The starting design was a nanobody directed at a carrier domain-containing protein from Streptomyces. All structures and binding effects described here were computed, and none was measured in a laboratory.

Target sequence: MEYLGATVEELRELPPHEFRKAVEALVAQEFRTALYMTEDEELPLDVGFFDLGLTSLRLSDIKQVLETRLQQEIDIAVLFRRPTVGQLIDYLSGE

Starting nanobody: QVQLQESGGGLVQPGGSLRLSCAASGTISSISLLGWYRQAPGKERELVASISGRGGTIYAESVEGRFTISRDNVKNTLYLQMNSLKPEDTAMYYCRDITRQSWGQGTQVTVSS

Co-folded model of the target and the binder:
Amino acid sequence: MEYLGATVEELRELPPHEFRKAVEALVAQEFRTALYMTEDEELPLDVGFFDLGLTSLRLSDIKQVLETRLQQEIDIAVLFRRPTVGQLIDYLSGE
Amino acid sequence: QVQLQESGGGLVQPGGSLRLSCAASGTISSISLLGWYRQAPGKERELVASISGRGGTIYAESVEGRFTISRDNVKNTLYLQMNSLKPEDTAMYYCRDITRQSWGQGTQVTVSS
């Protein structure tokens, strides 16, 4: 995915539609890694994180990676209020 | 629209083994995330194990090393091999196509002396 190599500066210059695609790619990469899935596998976007088998520790690790990539703090409470991959993407891309 | 049906549950002594099967009435997508869940009396349902279309697996900490999830995409069947069973494993076990969010009917596993 082209967006996976983009700098924060490059991401910030994208139009809203393209920025959302970049967030989708970044988030999907981290969750696929945590779920031992490949790029061609269908990532469930509307299943709760704990229902997918993720632990609080793994979610904290994913949070840290995303914060680094986006240079944006993510309140841990967001992961409990928005407990699916799709909801997290919506939150990070400004809905 | 896929219907899922579990089998292989039953009564077993501690330390014993069971193999659960989950048959699909239609084709399960080869890229679907599949899983086994369980619910003990008075407890919330929990994921036991999941397997991706390419064979990546996740196990609950309480079953890791004792249970093995596998799938046969040709037969449209999901399996759970349960070894070294403990009374704490007593529960209704459900298979799920997680990607399609469809559930099986459940099969009872009881581990008792």
């Amino acid at each position: 995915m082209e967006y996976l190599g983009a700098t924060v500066e490059e991401l910030r210059e994208l139009p809203p539609h393209e920025f959302r695609k970049a967030v989708e790619a970044l988030v999907a990469q981290e969750f696929r890694t945590a779920l031992y899935m490949t790029e061609d596998e269908e990532l469930p976007l509307d299943v709760g994180f704990f229902d997918l088998g993720l632990t609080s520790l793994r979610l904290s690790d994913i949070k840290q990676v995303l914060e680094t990539r986006l240079q944006q703090e993510i309140d841990i409470a967001v992961l409990f209020r928005r407990p699916t991959v799709g909801q997290l993407i919506d939150y990070l891309s400004g809905e | 629209q896929v219907q899922l049906q579990e089998s292989g549950g039953g009564l077993v002594q501690p330390g014993g083994s069971l193999r659960l099967s989950c048959a699909a009435s239609g084709t399960i997508s080869s890229i679907s995330l599949l899983g086994w869940y369980r619910q003990a009396p008075g407890k919330e349902r929990e994921l036991v194990a999941s397997i991706s279309g390419r064979g990546g697996t996740i196990y609950a900490e309480s079953v890791e090393g004792r249970f093995t999830i596998s799938r046969d995409n040709v037969k449209n069947t999901l399996y759970l091999q349960m070894n070294s069973l403990k009374p704490e494993d007593t529960a209704m076990y459900y298979c799920r196509d997680i990607t399609r969010q469809s559930w099986g009917q459940g099969t009872q596993v009881t581990v008792s002396s």

Residues are numbered sequentially along each chain, not by an antibody convention. Target residues are marked as such, and all others belong to the nanobody.

The nanobody sat against acidic loops and neighbouring helices. In CDR1, I31 rested on target E42 and L33 on target P44. In CDR2, S52, G53 and R54 hydrogen-bonded to target E41, R54 formed a salt bridge with target D40, and I58 lay against target L35 and Y36. In CDR3, R96 and R100 paired with target D51 and E42, respectively, while Q101 hydrogen-bonded to target D46. Framework Y37 bonded to the backbone of target D51. This design served as the first lead.

## Design 1: L33→M, I98→W

The variant with L33→M and I98→W, set against the starting design, was predicted to be a much weaker binder. L33 had rested on target P44 and I98 on target V47, both nonpolar contacts. The variant could not be placed reliably on the target. The bulky tryptophan may have crowded the interface, although its effect was not separated from that of the methionine.

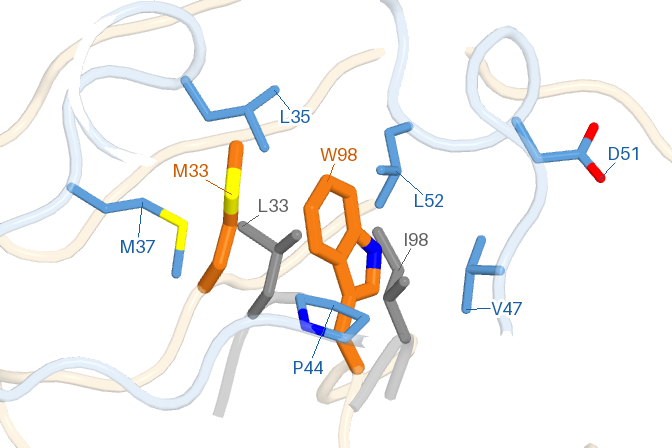
I98→W and L33→M near target P44, V47 and L52, with old side chains in gray, new ones in orange and target residues in blue. In every panel, a dashed line is a polar contact in that particular model; some don't hold up in repeat predictions, and the text doesn't count them.

## Design 2: S52→A, I58→N

S52→A and I58→N were evaluated together, and the predicted effect on binding was unfavorable. In CDR2, A52 lay against target M37 but lacked the hydroxyl that had bonded to target E41. N58 kept contact with target Y36 and lost target L35, a leucine probably better matched by the nonpolar isoleucine.

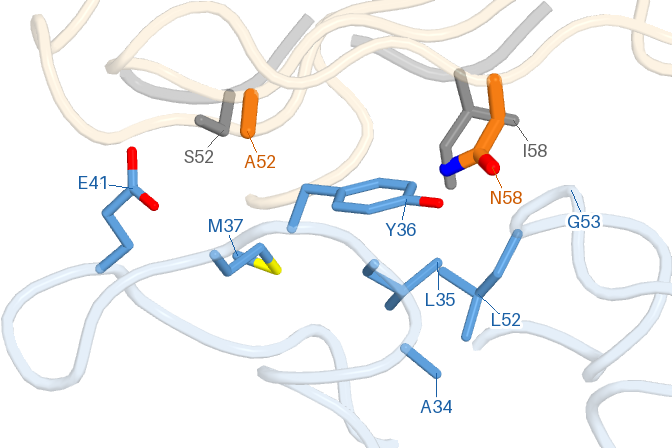
I58→N and S52→A near target L35, Y36, M37 and E41.

## Design 3: S52→Y, R54→V, G56→I

The combination of S52→Y, R54→V and G56→I was predicted to hurt binding severely. S52 had bonded to target E41, R54 had paired with target D40, and G56 had grazed target Y36. No dependable binding position emerged. Large side chains at 52 and 56 may have left CDR2 too bulky to approach the target loop.

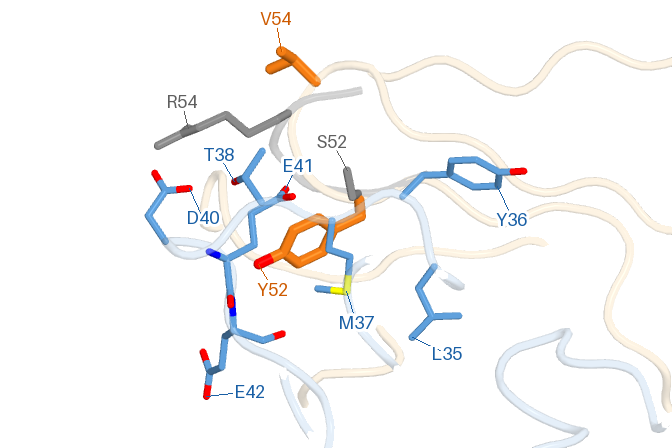
S52→Y and R54→V laid onto the earlier design's pose, near target Y36, D40 and E41.

## Design 4: I31→N, T99→I

With I31→N and T99→I, binding was expected to be better. In CDR1, I31 had pressed against target E42, whereas N31 only brushed target D40, E41 and E42. In CDR3, I99 kept the threonine's contact with target E42 and also reached target P44. A polar residue beside the acidic stretch and a nonpolar one against the proline were both plausible gains. This design became the current lead.

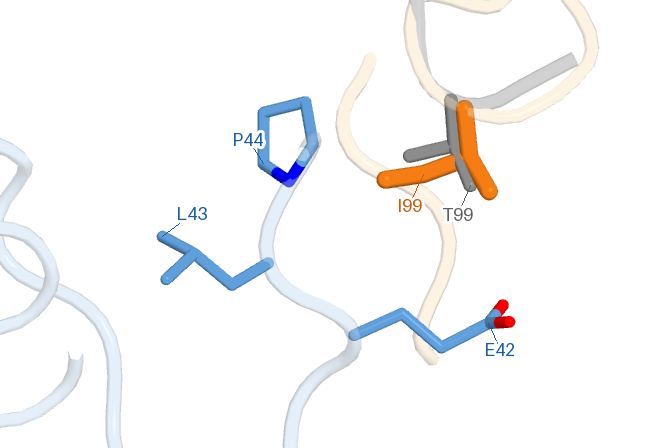
T99→I near target E42, L43 and P44.

## Design 5: L33→I, S52→G, R54→N

The variant with L33→I, S52→G and R54→N was modelled as a stronger binder than the current lead. The nanobody shifted on the target. I33 lay against target L35 and M37, where L33 had touched target P44. G52 gave up the bond to target E41 and sat lightly against target L35 and Y36. N54 lost the arginine's salt bridge to target D40, but rested on target Y36 and bonded to it backbone to backbone.

Elsewhere, Y37 gained hydrogen bonds to the backbone of target F50 and G53, while G53 lost its bond to target E41 and R96 its salt bridge to target D51. Nonpolar packing and backbone bonds apparently outweighed the lost charge pairs, which often contribute little when exposed to water. All three replacements were carried forward.

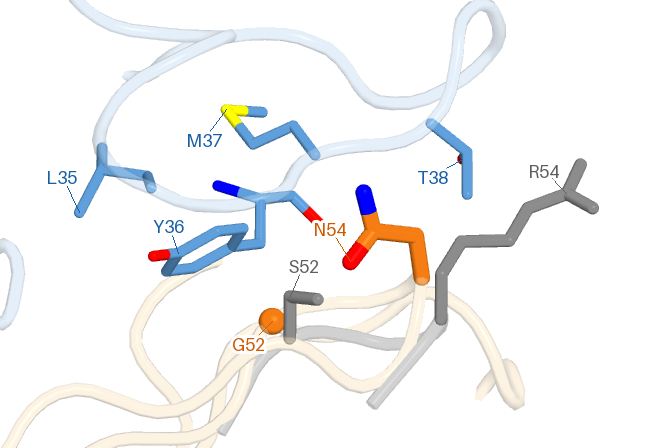
R54→N and S52→G near target L35, Y36, M37 and T38, with the old binder laid onto the new pose.

## Design 6: S32→K

S32→K was evaluated alone, and its predicted effect on binding was favorable. In CDR1, S32 had bonded to target E41 through its backbone, whereas K32 lay against that glutamate. G53 regained its bond to target E41 and I58 its contact with target L35, although N31 and I99 lost some packing. No salt bridge appeared, but the long, positively charged side chain probably suited the acidic loop. This design became the current lead.

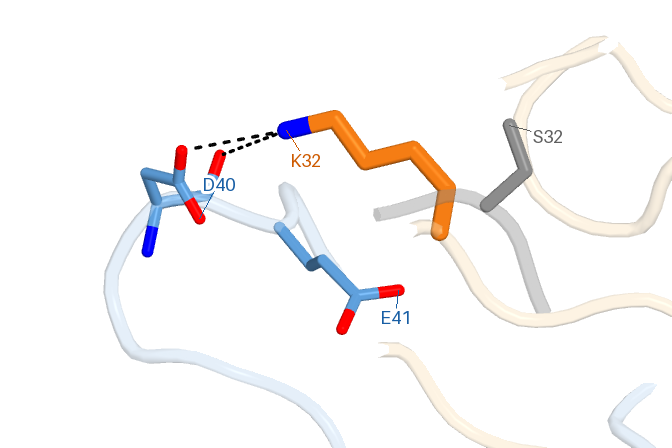
S32→K beside target D40 and E41.

## Design 7: K32→Q, I99→L

Together, K32→Q and I99→L were predicted to hurt binding badly. The uncharged Q32 hardly reached target E41. I99, which by now lay against target M37 and E41, gave way to a leucine touching target E41 and P44. The backbone bonds from I33 and G53 to target E41 also disappeared, suggesting a looser hold on this loop. The current lead was kept.

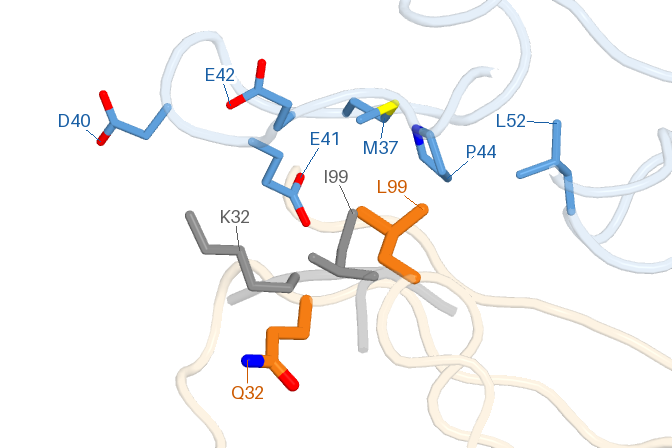
I99→L and K32→Q near target M37, E41 and P44.

## Design 8: S50→K, Y59→E, I99→L

With S50→K, Y59→E and I99→L, binding was expected to be far poorer. S50 had sat against target G53 and bonded to its backbone, Y59 had skimmed target T55, and I99 had covered target M37. The variant's position was too uncertain to assign new contacts. A lysine may not have fitted the serine's close approach, but the leucine, shared with design 7, was also a possible cause.

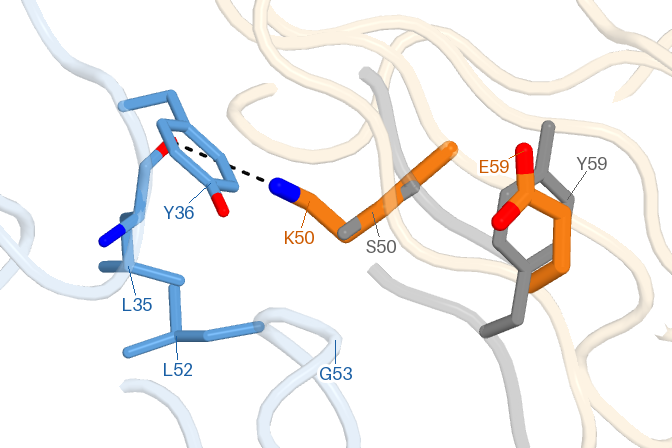
S50→K and Y59→E, with target L35, Y36, L52 and G53.

## Design 9: I99→Y

The I99→Y variant was predicted to bind more weakly than the current lead. Y99 hydrogen-bonded to target E41 and the backbone of target E42, and touched target P44, but it left target M37. G53 lost its bond to target E41, and I58 its contact with target L35. The new hydrogen bonds apparently did not make up for the isoleucine's fit and the neighbouring contacts.

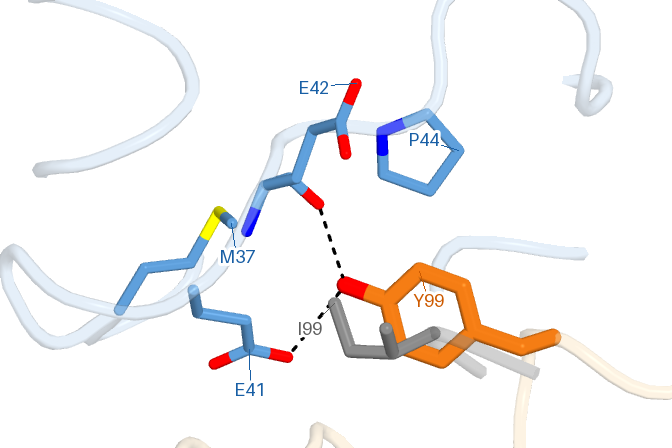
I99→Y near target M37, E41, E42 and P44.

## Design 10: N54→D

N54→D was assessed alone, and the computed effect on binding was strongly unfavorable. D54 kept both the packing and the backbone bond with target Y36, so the contacts did not explain the result. Aspartate is nearly the same shape as asparagine, which pointed to repulsion between its negative charge and the acidic target loop.

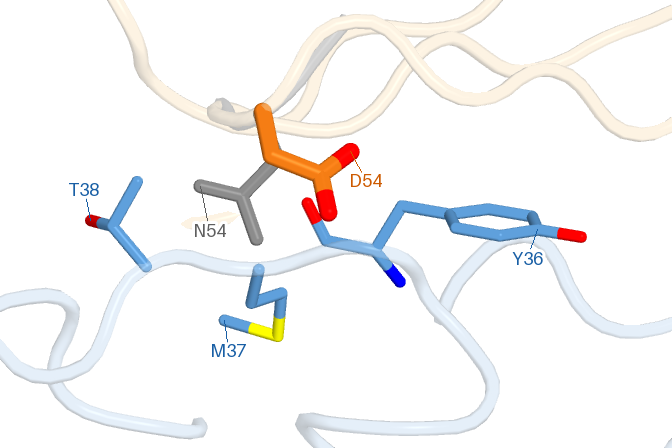
N54→D beside target Y36, M37 and T38.

## Design 11: G53→A, I98→V, I99→L

The set G53→A, I98→V and I99→L was predicted to impair binding greatly. G53 had bonded through its backbone to target Y36 and E41, I98 had rested on target L52, and I99 on target M37 and E41. No reliable complex was obtained. Although each replacement was conservative, an added methyl in CDR2 or reshaped side chains in CDR3 could have spoiled a close fit.

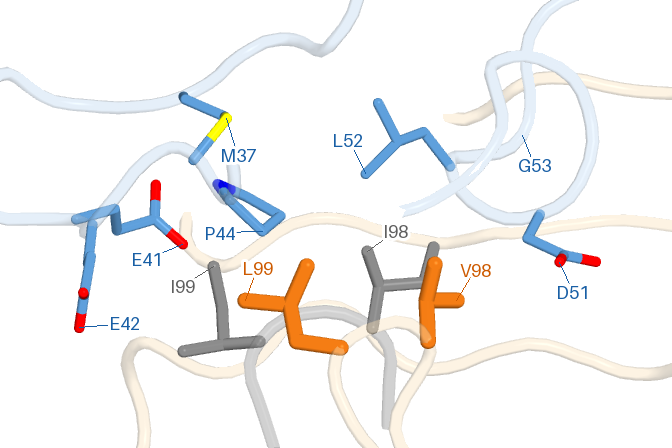
I99→L and I98→V near target M37, E41 and L52.

## Design 12: G52→A, T57→P

With G52→A and T57→P, much poorer binding was expected. G52 had lightly touched target L35 and Y36, and T57 target Y36 and R58. The variant found no convincing position. Both replacements restrict the backbone, and proline also removes an amide hydrogen, so either may have distorted CDR2.

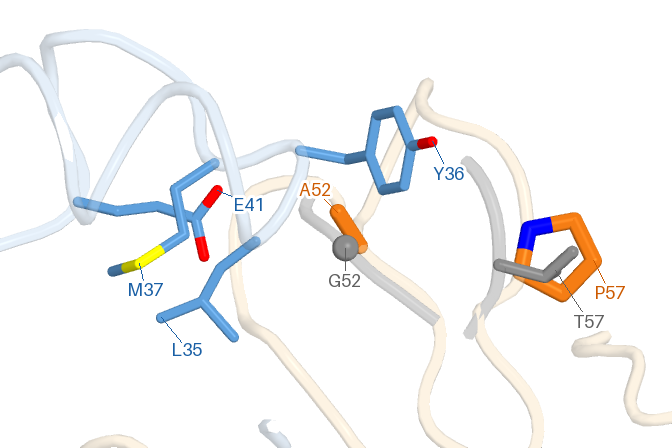
G52→A and T57→P laid onto the earlier design's pose, near target L35, Y36 and M37.

## Design 13: K32→S, G53→K, N54→K

The variant with K32→S, G53→K and N54→K was modelled as a far weaker binder than the current lead. Its placement was unresolved. It removed the lysine lying on target E41 and altered both CDR2 residues bonded to the backbone of target Y36. Extra positive charge might have suited this acidic surface, but a long side chain at 53 probably had little room.

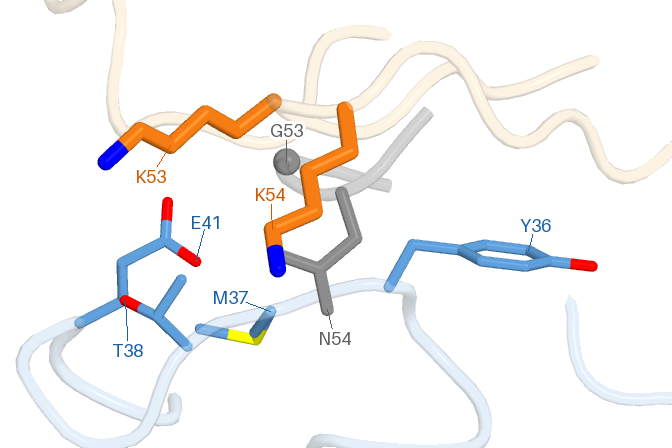
N54→K and G53→K near target Y36, T38 and E41.

## Design 14: N31→R, K32→E, I33→M

The CDR1 replacements N31→R, K32→E and I33→M were evaluated together, and the binding prediction was strongly unfavorable. R31 only skirted target D40 and E41, and E32 made no lasting contact, consistent with repulsion from target E41. M33 touched target M37 and P44 but lost target L35 and the backbone bond to target E41. The nanobody shifted, and Y37 lost its bonds to target F50 and G53. A restored salt bridge between R96 and target D51, and a new bond from N54 to target E41, did not compensate.

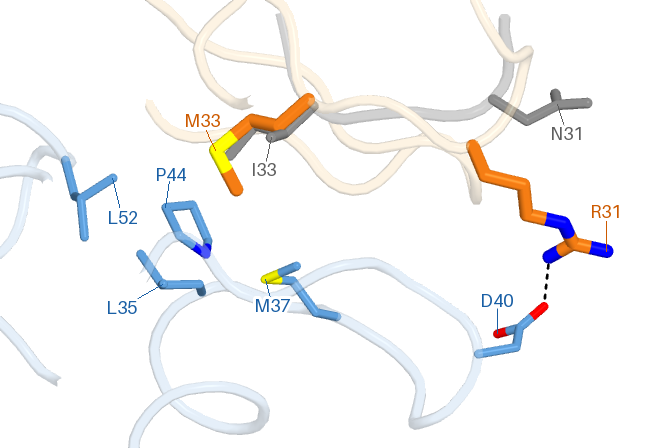
I33→M and N31→R near target L35, M37, D40 and P44, with the old binder laid onto the new pose.

## Design 15: G56→E, Y59→F

The pair G56→E and Y59→F was predicted to reduce binding sharply, and the variant could not be positioned with confidence. G56 and Y59 had only grazed target Y36 and T55, respectively, so lost contacts explained little. The glutamate may have strained the CDR2 turn or been repelled by the acidic target.

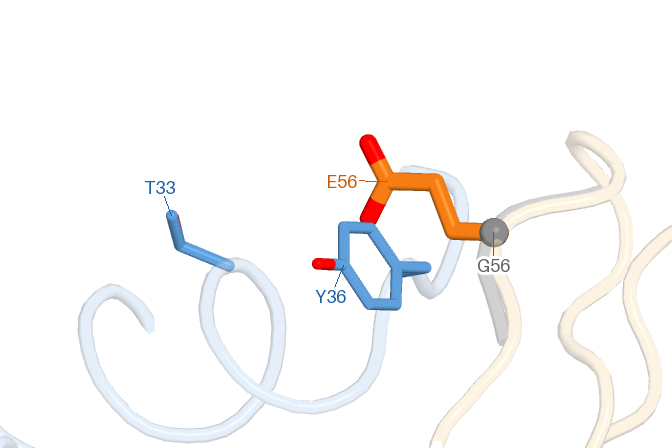
G56→E laid onto the earlier design's pose, near target T33 and Y36.

## Design 16: K32→S, G53→K, N54→R

With K32→S, G53→K and N54→R, binding was expected to be far poorer. As in design 13, the residues facing target E41 and Y36 were replaced, and no trustworthy complex resulted. Arginine at 54 had been accommodated in the starting design, so the shared replacements at 32 and 53 were plausible causes, although the nanobody had also moved since then.

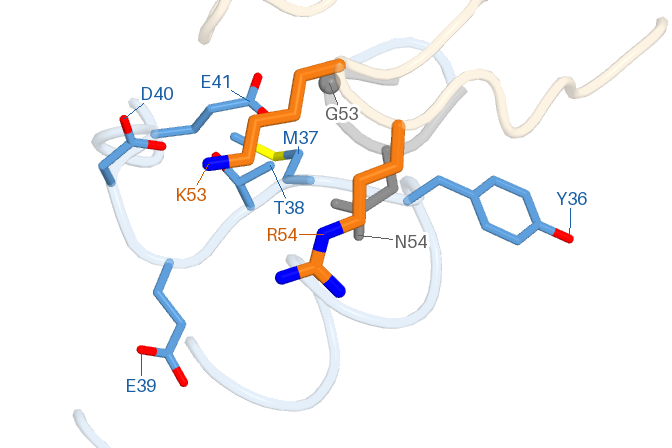
G53→K and N54→R laid onto the earlier design's pose, near target Y36, D40 and E41.

## The resulting design

Design 6 was the best overall, carrying I31→N, S32→K, L33→I, S52→G, R54→N and T99→I. It was predicted to bind far better than the starting design, and its modelled interface was of moderate confidence.

Final nanobody: QVQLQESGGGLVQPGGSLRLSCAASGTISSNKILGWYRQAPGKERELVASIGGNGGTIYAESVEGRFTISRDNVKNTLYLQMNSLKPEDTAMYYCRDIIRQSWGQGTQVTVSS

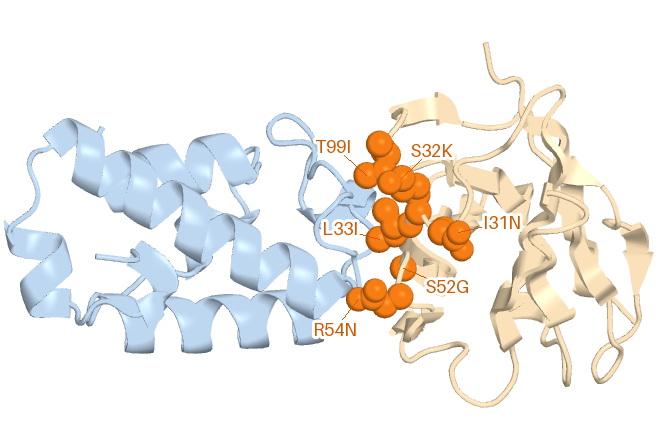
The whole final complex, with the target in pale blue, the nanobody in pale orange and side chains that differ from the start as orange spheres.

## What the predictions favored

The predictions favored nonpolar side chains over target L35, Y36, M37 and L52, supplied by I33, I58, I98 and I99. Isoleucine was preferred to tyrosine at 99, and every design with leucine there fared badly, though always alongside other replacements. Target E41 was best served by lysine at 32 and backbone bonds from I33 and G53.

In CDR2, the favored arrangement was compact, with glycines at 52, 53 and 56 and a neutral asparagine at 54, and with G53 and N54 bonded to the backbone of target Y36. Polar groups on Y37, S50 and R96 held the target backbone between F50 and G53, and Q101 bonded to target D46.

The predictions disfavored negative charge near the acidic loop, most clearly at 54. Designs that enlarged the CDR2 glycines or S50 also fared poorly, although none isolated those replacements. Close packing and backbone hydrogen bonds appeared to matter more than keeping the original salt bridges.